Designing a minibinder against a probable zinc-binding protein

The target was a probable zinc-binding domain-containing protein from Pseudomonadota. Its site combined an aromatic patch, formed by Trp93, Phe99 and Trp100, with a positively charged stretch that included Arg107, Arg112, Lys119 and Arg123. The binder had 64 residues in two helices, with the second making most of the starting contacts. All structures and effects on binding described here came from computation rather than experiment.

Target sequence: MSKRRKQPNRLYVDHPRFGNEPILSGYQYSKEEIERAHWRYSSLEYFPETAIPANMDRQEYSIYPRSLYVDIVEHCEECHRAFIFFAKEQQYWFETLGFWIDAHCTRCCDCRRKDHEIKGMQRKYEALVSNSDRSEAESRELKQVALELYQLGYIHNIEKINRI

Starting binder sequence: SSEELKKRYERLKKEAAYLLEQIAEMQSSGSGSGEDLAKAIEKFKEVQKELNRTQEDMVDEVDF

Predicted complex (target, then binder):
């Protein structure tokens, strides 16, 4: 059977809310207009046909707001795969969550999800290890999460596990 | 927790703003050593990195 290429929509790491392809906006902005909209855009790879107008009244900035958002191509600092920092994601960050306007996305969603899961395991470990009155089931749960953290390299000292 | 992340975010944002003011003062006045300016810029880059990661974590607490 012939080899099948991955579908084109797998070129970029998937975003669970916005997908893995540029989102065409239906607006027409020139490259010059987009690059005037925010100081960072002239040094970035982006999809001009994804640009959307921003609501600057909802943004948090000192001097320079963003007048447009645009789908930006980035490379994940951890896995180095290409991903998109979506214009609609920026709209959510800056107009709903109220992040400082110069914020930038540095990791793809796959690496962020894995890190979030690891941080969840670390919180569980800390809560269980501090409980001197652990049940037998809680002690098994603690050893299980501690072993996983050790295997992943977040616990370096095997004696922390042996004392369980 | 989202409350601990919010506190960390607010602290980092204030620190970044302070460092940016110090850098701007050194640059506009032409005073200060190049070593002092380089140290401030390096610290600002470190704070910005932590701020970006904290912002990602805050989003991930909501989305994940």
């Amino acid at each position: 059977m012939s080899k099948r290429r991955k579908q084109p929509n797998r070129l970029y790491v998937d975003h669970p809310r916005f997908g893995n392809e540029p989102i065409l906006s239906g607006y027409q902005y020139s490259k010059e207009e987009i690059e005037r909209a925010h100081w960072r855009y002239s040094s970035l790879e982006y999809f001009p046909e994804t640009a959307i107008p921003a609501n600057m009244d909802r943004q948090e900035y000192s001097i320079y707001p963003r007048s447009l958002y645009v789908d930006i191509v980035e490379h994940c600092e951890e896995c180095h795969r290409a991903f998109i920092f979506f214009a609609k994601e920026q709209q959510y960050w800056f107009e709903t969550l109220g992040f400082w306007i110069d914020a930038h996305c540095t990791r793809c969603c796959d690496c962020r999800r894995k890190d979030h899961e690891i941080k969840g395991m670390q919180r569980k470990y800390e809560a269980l290890v501090s409980n001197s009155d652990r049940s037998e089931a809680e002690s098994r749960e603690l050893k299980q999460v501690a072993l996983e953290l050790y295997q992943l390299g977040y616990i370096h000292n095997i004696e922390k596990i042996n004392r369980i | 927790s989202s409350e601990e992340l919010k506190k960390r975010y607010e602290r980092l944002k204030k620190e970044a703003a302070y460092l940016l003011e110090q850098i701007a003062e050194m640059q506009s006045s032409g005073s200060g050593s190049g070593e002092d300016l380089a140290k401030a810029i390096e610290k600002f880059k470190e704070v910005q990195k932590e701020l970006n990661r904290t912002q990602e974590d805050m989003v991930d607490e909501v989305d994940f």

Trial 1 made two edits to the starting design, E56M and F64L. The binder's Glu56 had hydrogen-bonded to target Thr106 and formed a salt bridge with Arg107, while Phe64 had rested against target Arg112, Arg113 and His116. With these edits, the binder was predicted to rank below the starting design. It could not be placed reliably on the target, so the contacts offered no explanation.

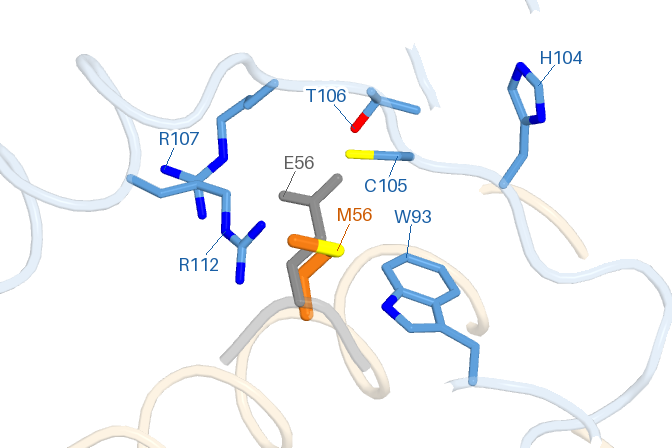
E56M is shown near target Thr106 and Arg107, with the old side chain gray, the new one orange and target residues blue. The close-ups each come from a single predicted structure, whose polar contacts are dashed; a bond that most other predictions lack is treated as absent in the text.

Trial 2 introduced D63Y near the end of the second helix, where Asp63 had paired with target Arg17. Bearing this substitution, the binder was predicted to bind more strongly and became the running best. Tyr63 lay against target His15, Arg17, Glu89 and Tyr92 and hydrogen-bonded to Glu89 and Trp93. A ring with a polar tip probably filled this pocket better than a short acid.

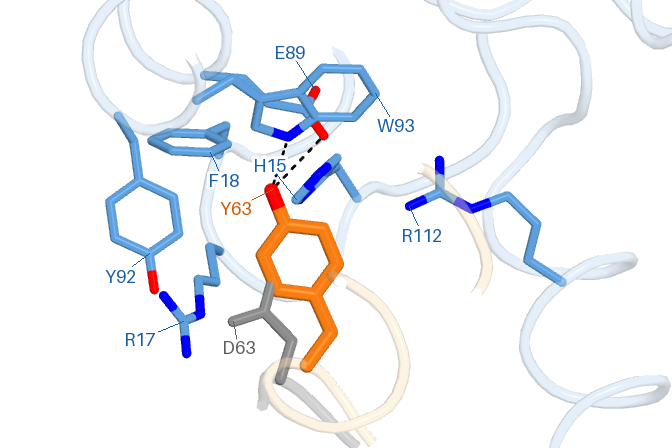
D63Y is shown with target His15, Arg17, Glu89, Tyr92 and Trp93.

Trial 3 combined R53N and E61T. Arg53 had formed a salt bridge with target Glu77 and contacted Thr106 and Arg107, while Glu61 had paired with target Arg123. Carrying both edits, the binder was expected to attach less firmly, and they were dropped. Asn53 found no stable partner and Thr61 only grazed target His116, suggesting that the shorter side chains lacked reach.

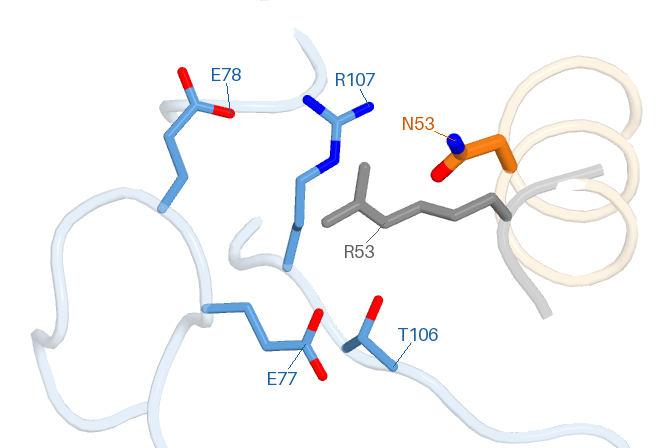
R53N is shown with target Glu77, Thr106 and Arg107.

Trial 4 tested E56L, E61R and V62I. Glu56 had bonded to target Thr106 and Arg107, Glu61 had paired with Arg123, and Val62 had brushed Arg17 and Tyr92. The computed verdict on binding was unfavorable. Leu56 met target Trp93 and Arg112, and Ile62 met Leu97, but Arg61 faced the like charge of Arg123. The new packing probably could not offset removing two acids from a positive surface.

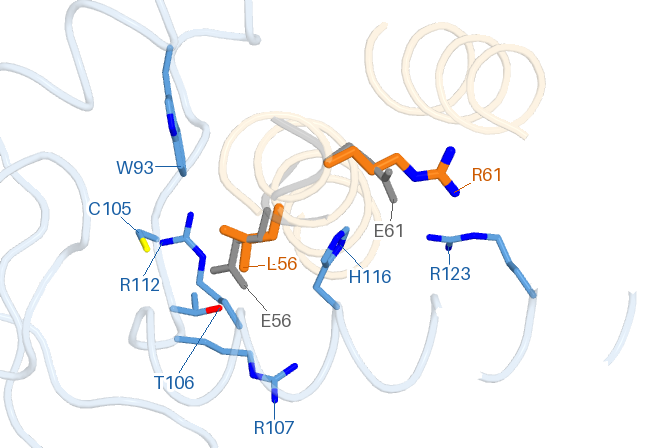
E56L and E61R are shown with target Trp93, Thr106, Arg107, Arg112 and Arg123.

Trial 5 paired Q48L with T54V. Gln48 had only skimmed target Trp100 and Asp102, and Thr54 had made no lasting contact. Predicted affinity stood above that of the running best, and both edits were kept. Leu48 settled against target Trp39 and Asp102, while the binder's first helix gained contacts with Ile63, Tyr64 and Trp100. Broader nonpolar packing was a plausible cause, although Val54, still out of contact, may have helped indirectly.

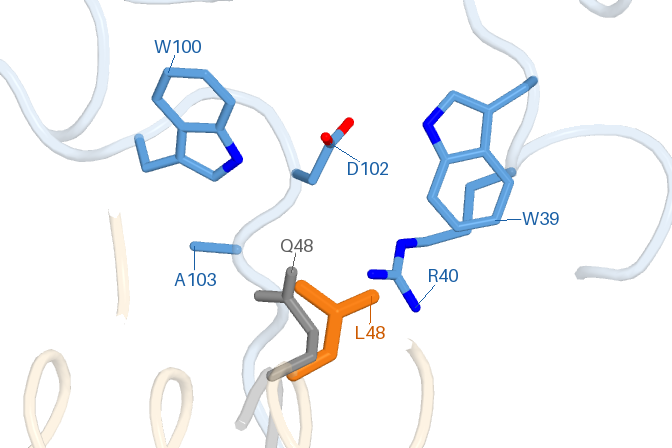
Q48L is shown with target Trp39, Trp100 and Asp102.

Trial 6 brought together K39A, K45N and R53Y. Neither lysine had steadily touched the target, whereas Arg53 had paired with target Glu77 while lying close to the positive Arg107. When these edits entered the running best, modelled binding improved, and all three were carried forward. Tyr53 hydrogen-bonded to target Glu77 and leaned on Arg107, while Ala39 and Asn45 made no stable contacts. Removing three positive charges may have eased repulsion, but no single edit could be credited.

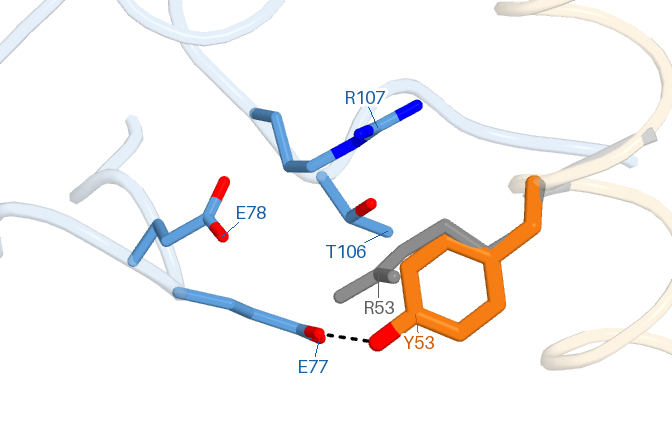
R53Y is shown with target Glu77 and Arg107.

Trial 7 made the edit Y9F in the first helix, where Tyr9 had hydrogen-bonded to the backbone of target Trp100. The binder was predicted to rank above the running best and replaced it. Phe9 packed against target Phe99, and the binder's Ala16 gained contact with Trp100. Nonpolar contact here was apparently worth more than the hydroxyl's hydrogen bond.

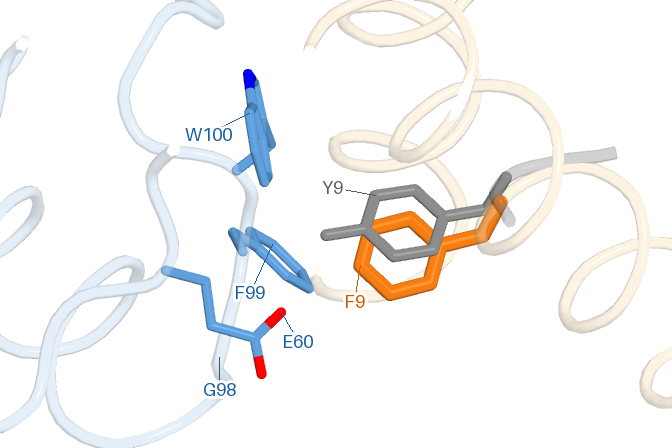
Y9F is shown with target Phe99 and Trp100.

Trial 8 tested E56H. Glu56 had hydrogen-bonded to target Thr106, paired with Arg107 and rested on Arg112. Bearing histidine, the binder was predicted to bind far less strongly. His56 touched only target Trp93. This edit isolated the position and suggested that the carboxylate mattered, consistent with the methionine and leucine variants.

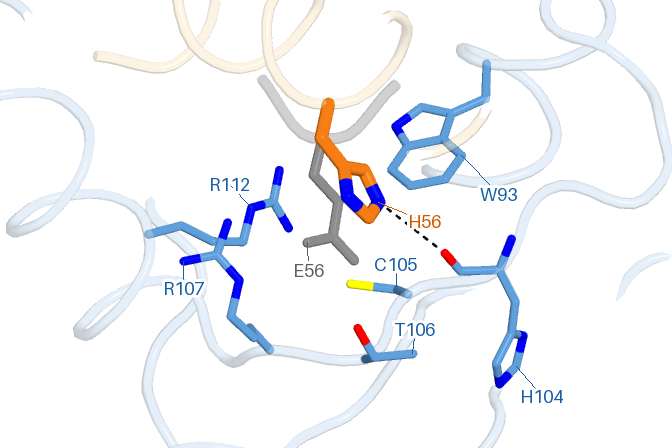
E56H is shown with target Trp93, Thr106, Arg107 and Arg112.

Trial 9 combined L51M and Y53E. Leu51 had lain against target Trp100 and Ala103, and Tyr53 had hydrogen-bonded to target Glu77. Carrying the pair, the binder was expected to attach much less firmly. Met51 retained only Trp100, Glu53 had no stable partner, and several first-helix contacts vanished. Repulsion between Glu53 and target Glu77 may have contributed.

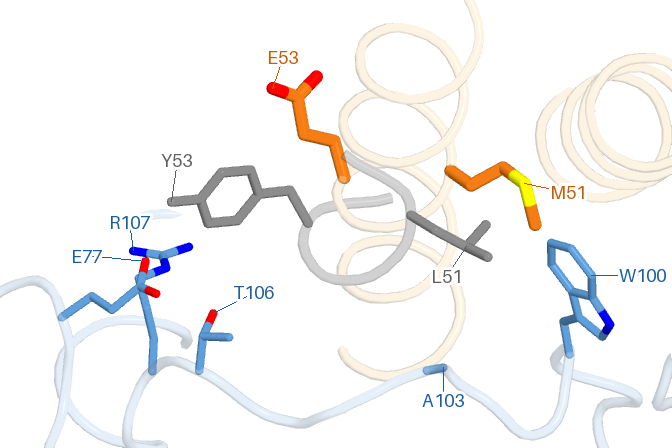
L51M and Y53E are shown with target Glu77, Trp100 and Ala103.

Trial 10 introduced Y63W, replacing the tyrosine that filled the target pocket and bonded to Glu89 and Trp93. The computed verdict was strongly unfavorable. Trp63 kept the packing partners, added target Phe18 and formed a backbone hydrogen bond with Arg17, but lost both of the tyrosine's hydrogen bonds. The pocket seemed to need suitably placed polar groups as well as a ring.

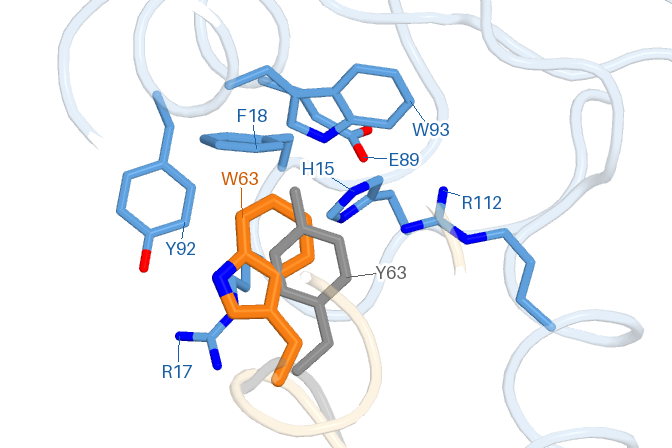
Y63W is shown with target Arg17, Phe18, Glu89 and Trp93.

Trial 11 made the edits E21R, Y53R and V62E. Glu21 had touched target Ile63, Tyr53 had bonded to Glu77, and the backbone of Val62 had bonded to Arg17. Predicted affinity fell below that of the running best. Glu62 paired with target Arg17 and hydrogen-bonded to Tyr92, but Arg21 made only glancing contacts and Arg53 held none steadily. The loss of Tyr53 may have outweighed the new bonds.

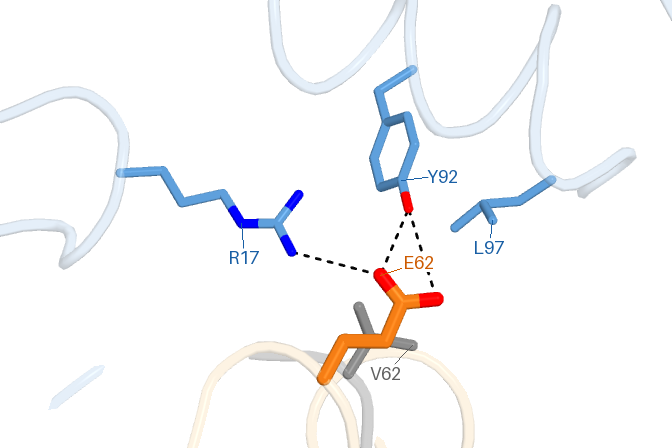
V62E is shown with target Arg17 and Tyr92.

Trial 12 tested E21R alone, at the position where Glu21 had rested on target Ile63. Modelled binding was left essentially unchanged, and the edit was not kept. Arg21 made the same contact, so charge seemed unimportant here, pointing to the other two edits as the likelier cause of the previous result.

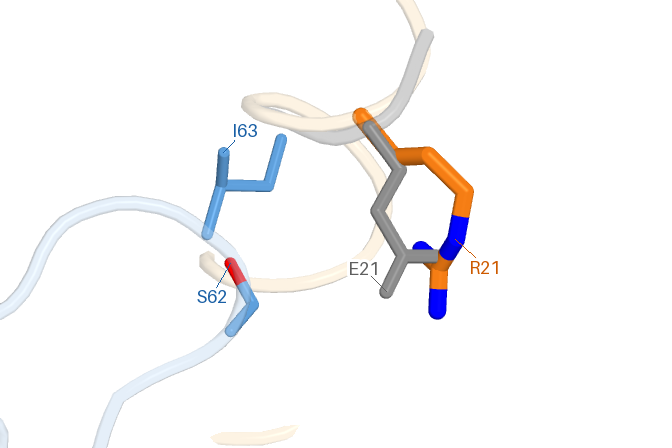
E21R is shown with target Ser62 and Ile63.

Trial 13 introduced Y63K, removing the ring held among target His15, Arg17, Glu89 and Tyr92. With lysine, the binder was predicted to rank far below the running best. Lys63 contacted only Arg17 and formed no salt bridge with Glu89. A flexible, positive chain apparently replaced neither the tyrosine's shape nor its hydrogen bonds.

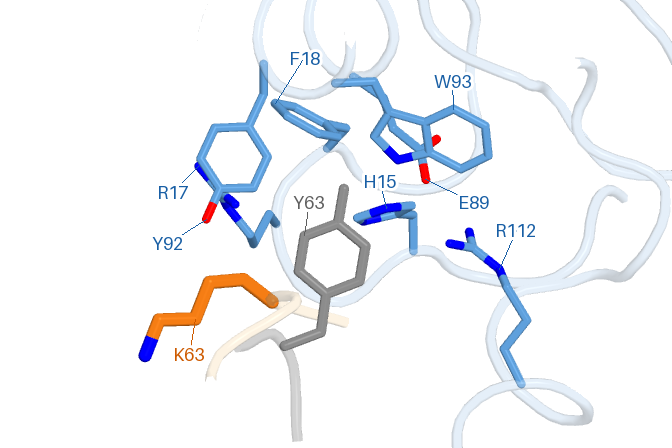
Y63K is shown with target His15, Arg17, Glu89 and Tyr92.

Trial 14 paired N52Y with D57H. Asn52 had touched target Ala103 and Thr106 and bonded to the backbone of His104, while Asp57 had paired with Arg107 and Lys119. Bearing both substitutions, the binder was predicted to bind much less strongly. Tyr52 touched target His104 and Thr106 without the hydrogen bond, and His57 exchanged the salt bridges for hydrogen bonds to Asp115 and Lys119. The binder's Glu56 also lost its bonds to Thr106, suggesting that the whole polar network had been disturbed.

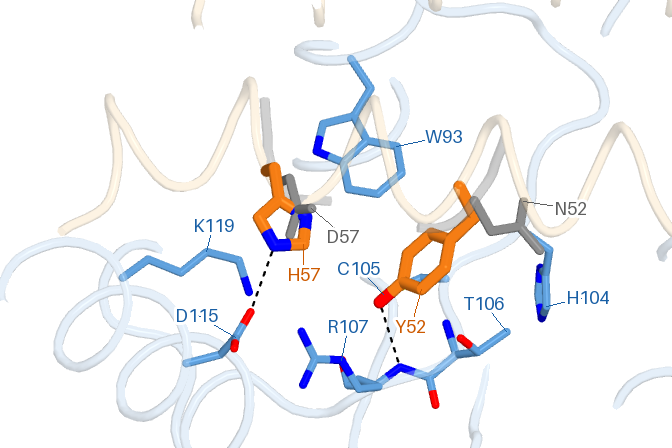
N52Y and D57H are shown with target His104, Thr106, Arg107, Asp115 and Lys119.

Trial 15 combined L20W, Q55V and D57E. Leu20 had packed against target Ile63 and Tyr64, Gln55 had touched Phe99 and bonded to the Trp100 backbone, and Asp57 had bridged Arg107 and Lys119. The binder was expected to attach far less firmly. Trp20 traded target Tyr64 for Trp39, Val55 gained Trp93 but lost the hydrogen bond, and Glu57 paired only with Lys119. Any of these losses could have contributed.

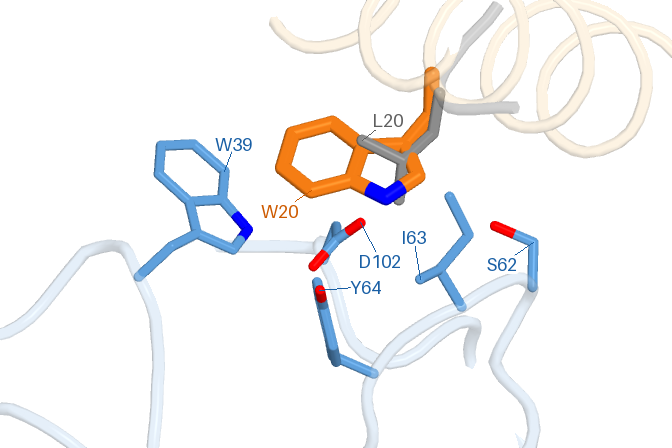
L20W is shown with target Trp39, Ile63 and Tyr64.

Trial 16 tested L51W, Q55I and V62S. Leu51 had contacted target Trp100 and Ala103, Gln55 had bonded to the Trp100 backbone, and Val62 had bonded through its own backbone to Arg17. The computed verdict was unfavorable. Trp51 kept the same partners, Ile55 lay against target Trp93 and Phe99, and Ser62 only brushed Arg17 and Tyr92. The added bulk probably did not compensate for two lost hydrogen bonds.

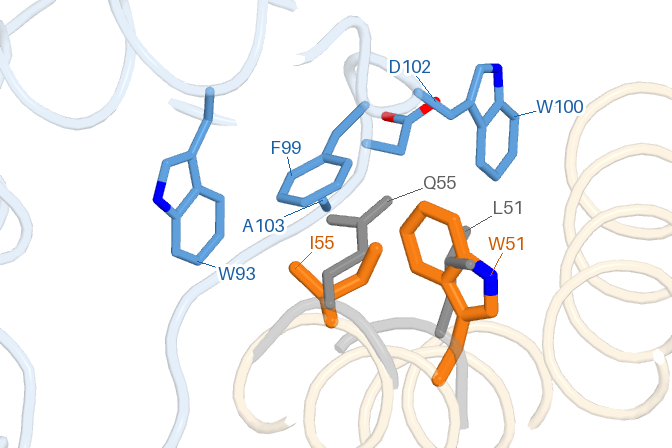
Q55I and L51W are shown with target Trp93, Phe99, Trp100 and Ala103.

The best design overall came from trial 7 and carried Y9F, K39A, K45N, Q48L, R53Y, T54V and D63Y. It was predicted to bind far better than the starting design, with a confidently modelled interface.

Final binder sequence: SSEELKKRFERLKKEAAYLLEQIAEMQSSGSGSGEDLAAAIEKFNEVLKELNYVQEDMVDEVYF

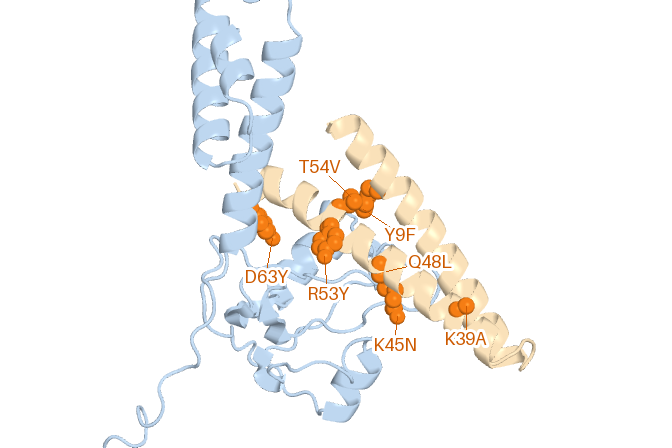
The whole final complex is shown with the target pale blue, the binder pale orange and side chains that differ from the start as orange spheres.

The predictions favored three features most clearly, each supported by single edits. These were tyrosine at binder position 63 for the pocket at target Glu89 and Trp93, glutamate at 56 facing Thr106 and Arg107, and phenylalanine at 9 beside Phe99. Grouped edits gave weaker support to Leu48 against target Trp39, Tyr53 beside Glu77, Asn52 and Gln55 bonding to the target backbone, and the acids Asp57 and Glu61 facing the positive stretch. The binder's Leu20, Leu51, Met58, Val59 and Phe64 supplied further packing, while position 21 tolerated either charge. The predictions argued against removing acids from the positive stretch, replacing Tyr63 even with a larger ring, or trading the second helix's hydrogen bonds for bulk.